# Substitutions in a minibinder against an N-acetyltransferase domain-containing protein

Target, an N-acetyltransferase domain-containing protein (possibly one domain of it): MTILYQSQNILIREFIPEDKQLFALLFEDEEVTRYIPQRSTAQYLELFDSTIADYSKGPLGRWGIFDTHSRDFIGMYLTRHFEYVADQVEIGYVLAKKYWGKGIASEASSALIEYCFRNTDTNQVVAVTDLDNIGSQKVLEKAGLRRLNNLKRDEQELAYFMIERAY

Starting design, a 63-residue minibinder: SISEEALRRLQPIIEEYIRRGVLSESEAAIFVRRYAAAVAEGERFDFEEAQKFLRKFLRDMSF

Backbone model:
């Protein structure tokens, strides 16, 4: 089990097979899934199995966020190569609602940005979020990403954010 | 069939996504299975619709 980041507040690590039901339960809350595609339980479990299988293939993937002391499951963080721009790495997160507004998303974002720069050759870490998802936009700004022109995806415009590698 | 041809035309795109790391081999296998299942349930794909199906899949595999 690989630990990506640990503070007095949060632990970010690889999922393990035993986490499968925690992963699936995160997406049952309609407030959590407001800005993401609807999926069946079978589709979430298939995504989880792919996530586990892919850890041996490279440094990017989906990561579990846990409370350092209680070990309660907080949410998930994604890192992957960006579809729209070669050599960019995309980040994204989903947190259980009870953990919103506590600075956790911004802390995890900063940690995973540093992880991406340390473990890949990318010079640019990016994120996209819905235009009306003001909470995510503020989290990204607090983590140091700056707003770019909107990205068009399947006739939808998305807020597009970027941070460059520091020298 | 038209759907089989559309998938053949997608293969170079899928291979490029794998090479770039946008899509893993395991995720590509999931896509092909979902495409086949959709065709079996009566979906018809020309190349444009197959591309849309792939783009929707990439979004679905984000979270």

In the starting model, binder helix 2 lay against the target helix bearing E46, S50 and D54, and the end of binder helix 1 met the target's H81, F82 and E83. Binder helix 3 reached target D154, while the C-terminal tail ran past target R39, R62 and R80 to the strand carrying G92, Y93 and V94. All structures and binding outcomes here were computed predictions, not measured results.

1. The binder substitution S26I was favored by the calculation. On helix 2, serine had hydrogen-bonded to target S50 and D54, whereas isoleucine rested against target S50 and A53. Nonpolar contact on this helix face was apparently worth more than hydrogen bonds that water could also supply. The variant became the working design.

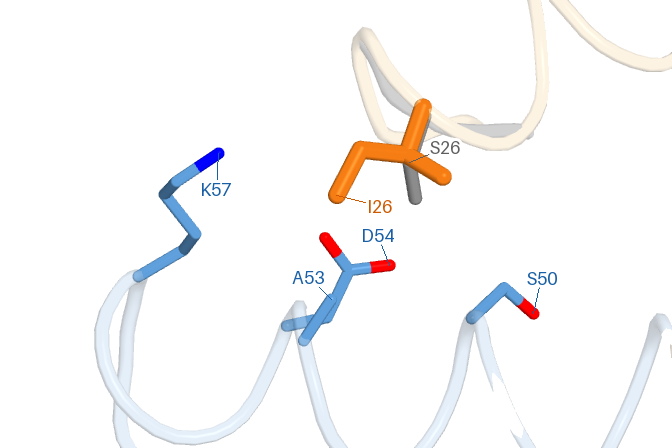
Binder S26I beside target S50, A53, D54 and K57, with the old side chain gray, the new one orange and target residues blue. These views use one predicted model apiece and draw its polar contacts as dashes; the text follows the consensus of the predictions, so the two can differ.

2. M61N ranked about level with the working design and was not kept. In the binder's tail, asparagine preserved both methionine's contact with target L47 and the backbone hydrogen bond to target R62. In this arrangement, the position seemed to have no particular need for a long, nonpolar side chain.

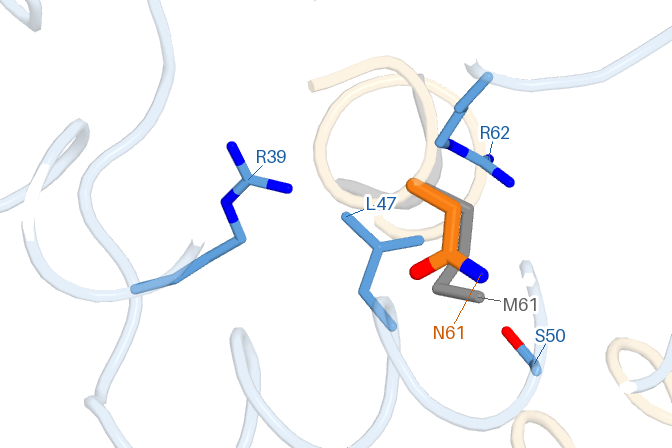
Binder M61N with target R39, L47, S50 and R62.

3. G21Y ranked far worse. The glycine, in the loop after binder helix 1, had only grazed target H81, and with tyrosine the binder could not be placed reliably. So light a contact did not explain the loss. Glycine may have allowed a turn geometry, or a close approach, that other residues could not.

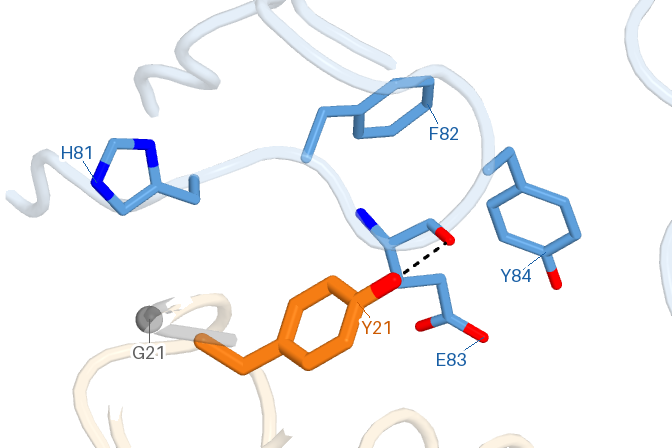
Binder G21Y with target H81, F82, E83 and Y84.

4. G21N, S24E and E27D together were strongly disfavored. Binder S24, in the same loop as G21, had hydrogen-bonded to target D54, and E27 on helix 2 had formed a salt bridge with target R62 while also lying near D54. No dependable complex emerged for the variant. Losing the glycine, adding an acid near D54 or shortening the reach to R62 could each have contributed.

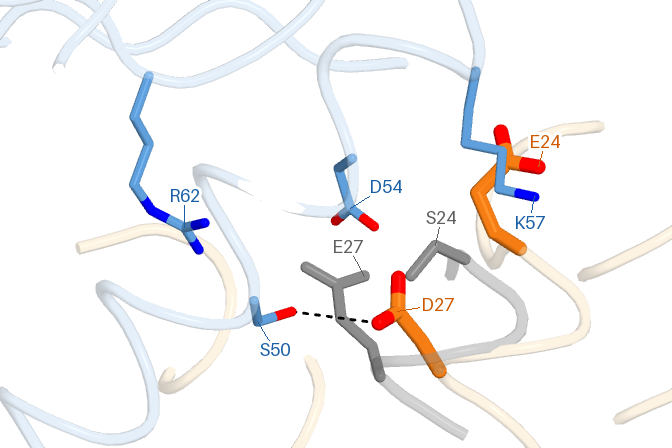
Binder E27D and S24E with target S50, D54, K57 and R62.

5. K56R was predicted to leave binding essentially unchanged. Neither lysine nor arginine at this helix 3 position made a lasting contact with the target, and the positive charge was conserved. The working design kept lysine.

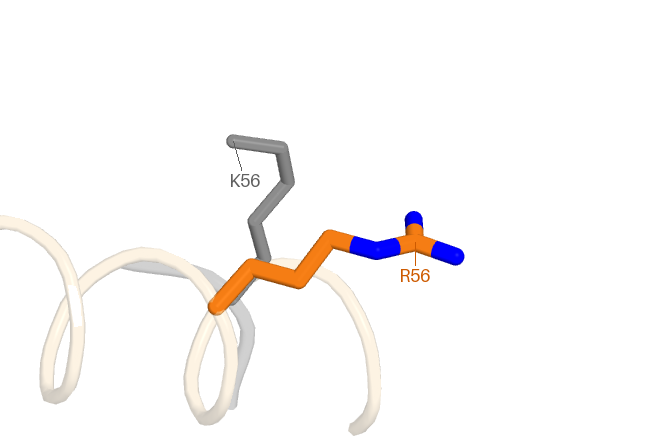
Binder K56R, with no target residue near enough to draw.

6. F63V was predicted to strengthen binding. The binder's terminal phenylalanine had sat against target I36, M76, G92, Y93 and V94, with a backbone hydrogen bond to target R39. Valine kept all of these and also reached target L78, suggesting that a compact side chain fitted this largely nonpolar patch more easily. Binder E27 lost its salt bridge to target R62, but the substitution was carried forward.

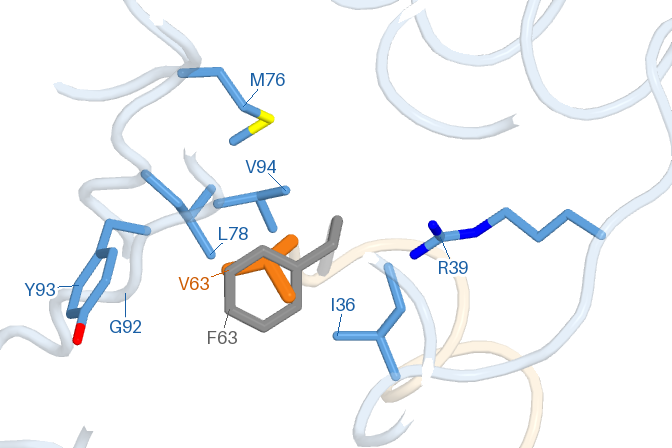
Binder F63V with target I36, R39, M76, L78, G92, Y93 and V94.

7. The variant combining R20N, I26R and R59E was expected to be a much weaker binder. R20 on binder helix 1 had hydrogen-bonded to the backbone of target F82 and E83; asparagine merely brushed target H81, and binder Y17 lost its packing against E83. Arginine at 26 still touched target S50 and A53. In the tail, E59 replaced a like-charge pairing with target R153 by a salt bridge. That apparent gain may have been outweighed by the loosened hold on E83, though the three effects were not separated.

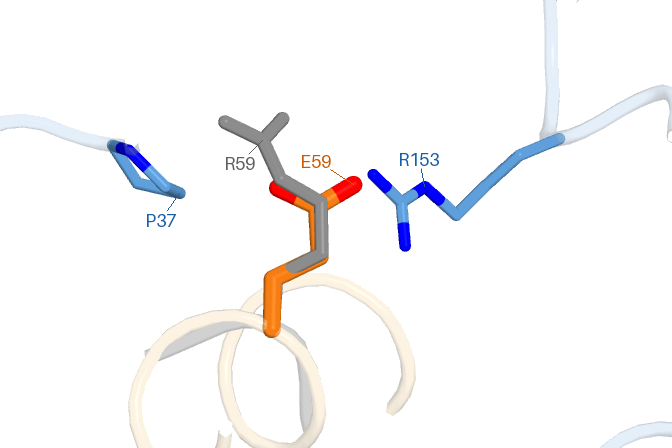
Binder R59E with target P37 and R153.

8. I26S, a return to the starting residue, ranked worse. Serine gave up the packing against target S50 and A53 and recovered its hydrogen bonds to target S50 and D54. Salt bridges also formed from binder E27 to target R62 and from binder R59 to target D154, although R59 left target P37. These polar gains evidently did not compensate, in agreement with variant 1, and isoleucine stayed.

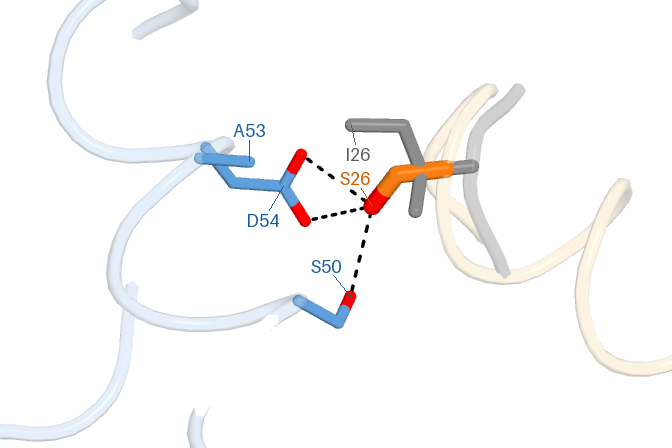
Binder I26S with target S50, A53 and D54.

9. R20F, R34L and R55Y together were predicted to weaken binding greatly. Each removed an arginine from a different binder helix: R20 had bonded to the backbone of target F82 and E83, R34 had paired with target E46, and R55 with target D154. The calculation found no convincing placement for the variant. Uncharged replacements could not form those salt bridges, a plausible cause, but no single arginine could be held responsible.

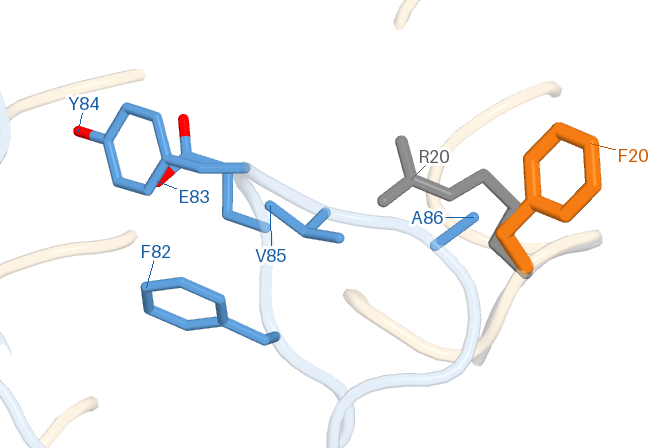
Binder R20F, with the variant laid onto the working design's pose, beside target F82, E83, Y84, V85 and A86.

10. S24Q was strongly disfavored by the calculation. The loop serine had hydrogen-bonded to target D54, and with glutamine the binder's position became uncertain. Since glutamine can also donate hydrogen bonds, its extra length or its effect on loop shape was the likelier problem.

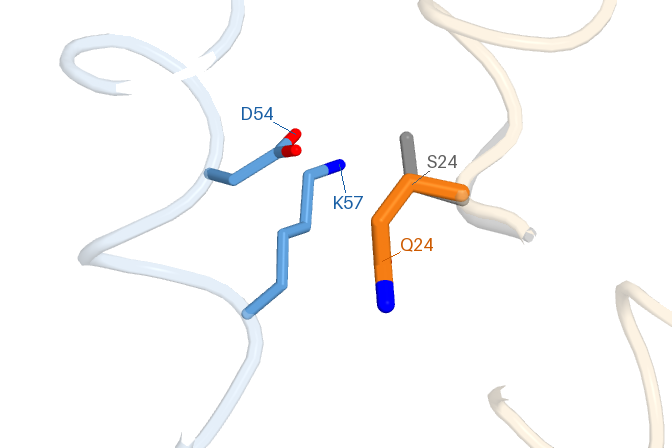
Binder S24Q with target D54 and K57.

11. Y17L, R59L and M61L together ranked about the same as the working design and were not adopted. On binder helix 1, L17 lost tyrosine's hydrogen bond and packing with target E83. In the tail, L59 stayed against target P37 and R153 without the charge repulsion, while L61 kept the backbone bond to target R62 but left target L47. Several other hydrogen bonds rearranged, and gains and losses may have cancelled.

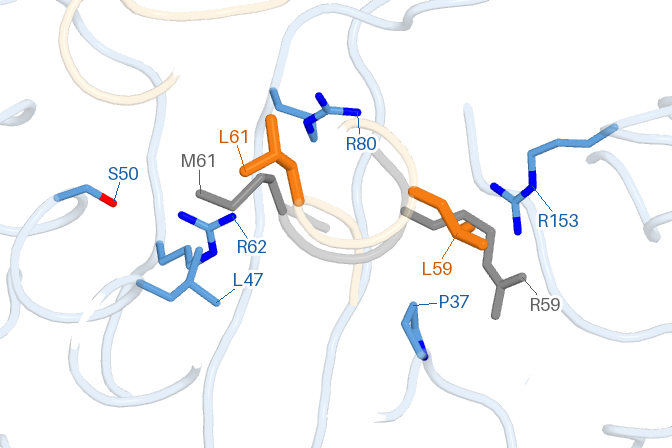
Binder M61L and R59L with target P37, L47, S50, R62, R80 and R153.

12. S24K was predicted to bind far worse. Lysine replaced serine's hydrogen bond to target D54 with packing and a salt bridge, while binder I26 slipped off target A53. The contacts alone did not account for so large a drop. Taken with S24Q and the variant containing S24E, the result suggested that this loop position needed a small side chain, whatever the charge.

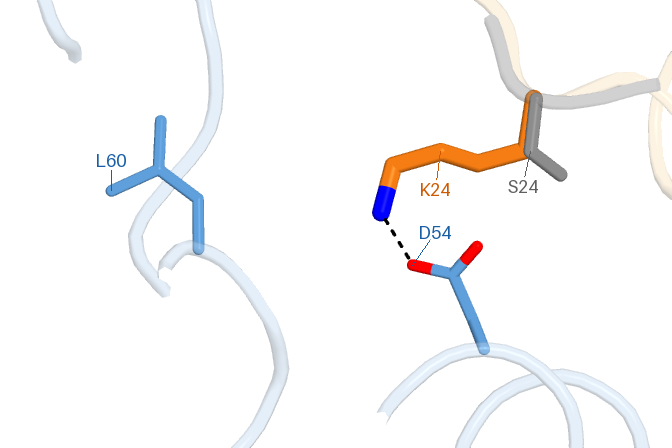
Binder S24K with target D54 and L60.

13. K56R, D60E and M61F together ranked better, and all three entered the working design. The binder shifted on the target. R56 met target P37 and made a backbone hydrogen bond to target R39, where lysine had lacked a steady partner. E60 traded aspartate's backbone bond to R39 for salt bridges with target R62 and R80. F61 left methionine's site by target L47 and lay across target L78, E90, I91, G92 and Y93, while binder V63 now packed only against Y93. K56R alone had been neutral, which pointed to the tail substitutions or to cooperation among the three.

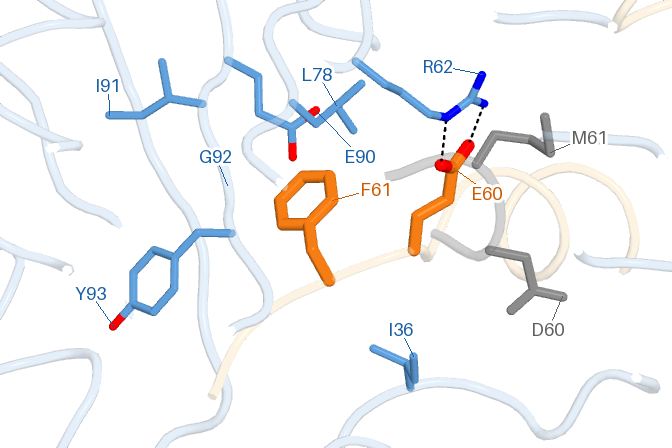
Binder M61F and D60E, with the old binder laid onto the new pose, among target I36, R62, L78, E90, I91, G92 and Y93.

14. D46S made no appreciable difference to the ranking and was set aside. Neither residue at this binder loop position engaged the target steadily. A new contact between binder V63 and target S136 brought no evident benefit.

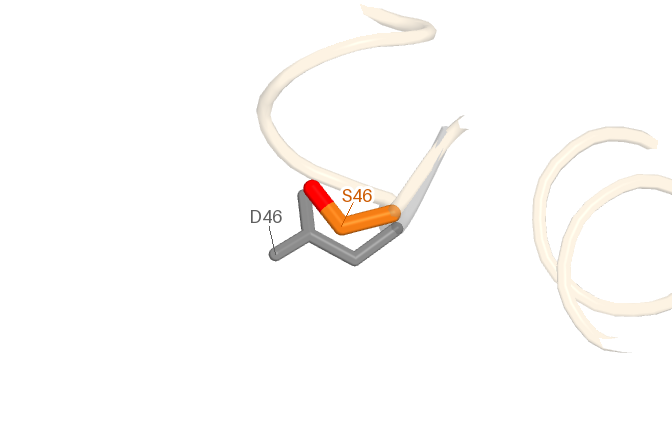
Binder D46S, with no target residue near enough to draw.

15. E60R ranked far worse. The charge reversal removed the tail's salt bridges to target R62 and R80 and put a positive group beside R80. The arginine did pair with target E90, but binder F61 lost contact with target L78 and E90. This supported the inference that an acid best suited the space by the two target arginines.

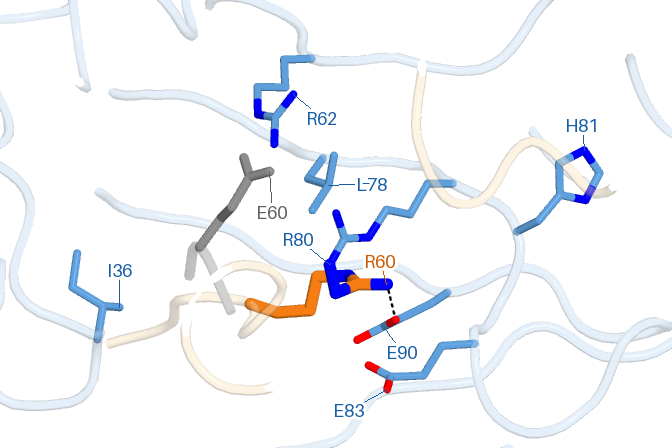
Binder E60R with target R62, L78, R80 and E90 among its neighbors.

16. V63E was expected to give a much weaker binder. Valine had rested against target Y93, and the glutamate variant had no trustworthy bound arrangement. A second carboxylate at the chain's end was probably costly to strip of water beside a mostly nonpolar surface.

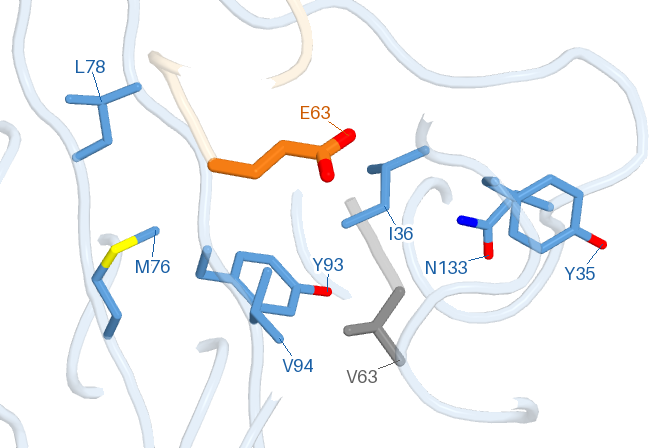
Binder V63E, with the variant laid onto the working design's pose, near target Y35, I36, M76, L78, Y93, V94 and N133.

The best design overall was variant 13, carrying S26I, K56R, D60E, M61F and F63V. It ranked far better than the start, and its interface was predicted with confidence.

Final design: SISEEALRRLQPIIEEYIRRGVLSEIEAAIFVRRYAAAVAEGERFDFEEAQKFLRRFLREFSV

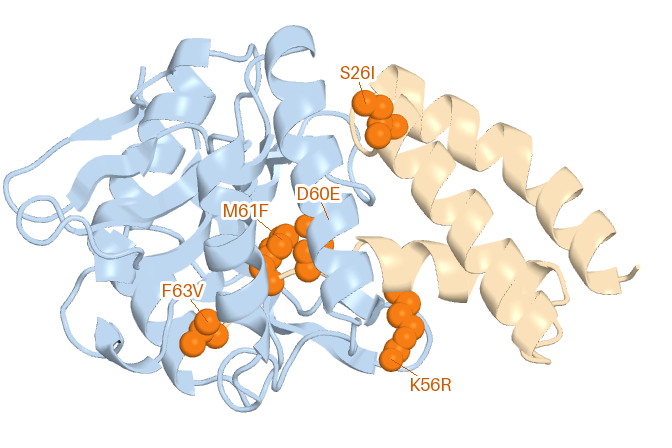
The whole final complex, with the target pale blue, the binder pale orange and side chains that differ from the start as orange spheres.

Against this target, the predictions favored nonpolar side chains at binder position 26, facing target S50, and at position 63, by target Y93, where valine outranked phenylalanine. They favored an acid at binder position 60 to pair with target R62 and R80. Phenylalanine at 61 covered the target's strands in the best design, although its contribution was never isolated.

Binder R20, R34 and R55 supplied polar links to the target's F82–E83 backbone, E46 and D154, respectively, and appeared worth keeping, on evidence from combined substitutions only. The calculation disfavored enlarging binder G21 or S24, placing a positive charge at 60, and placing an acid at 63. A new salt bridge was not in itself a sign of stronger predicted binding, since several variants gained one and still ranked worse.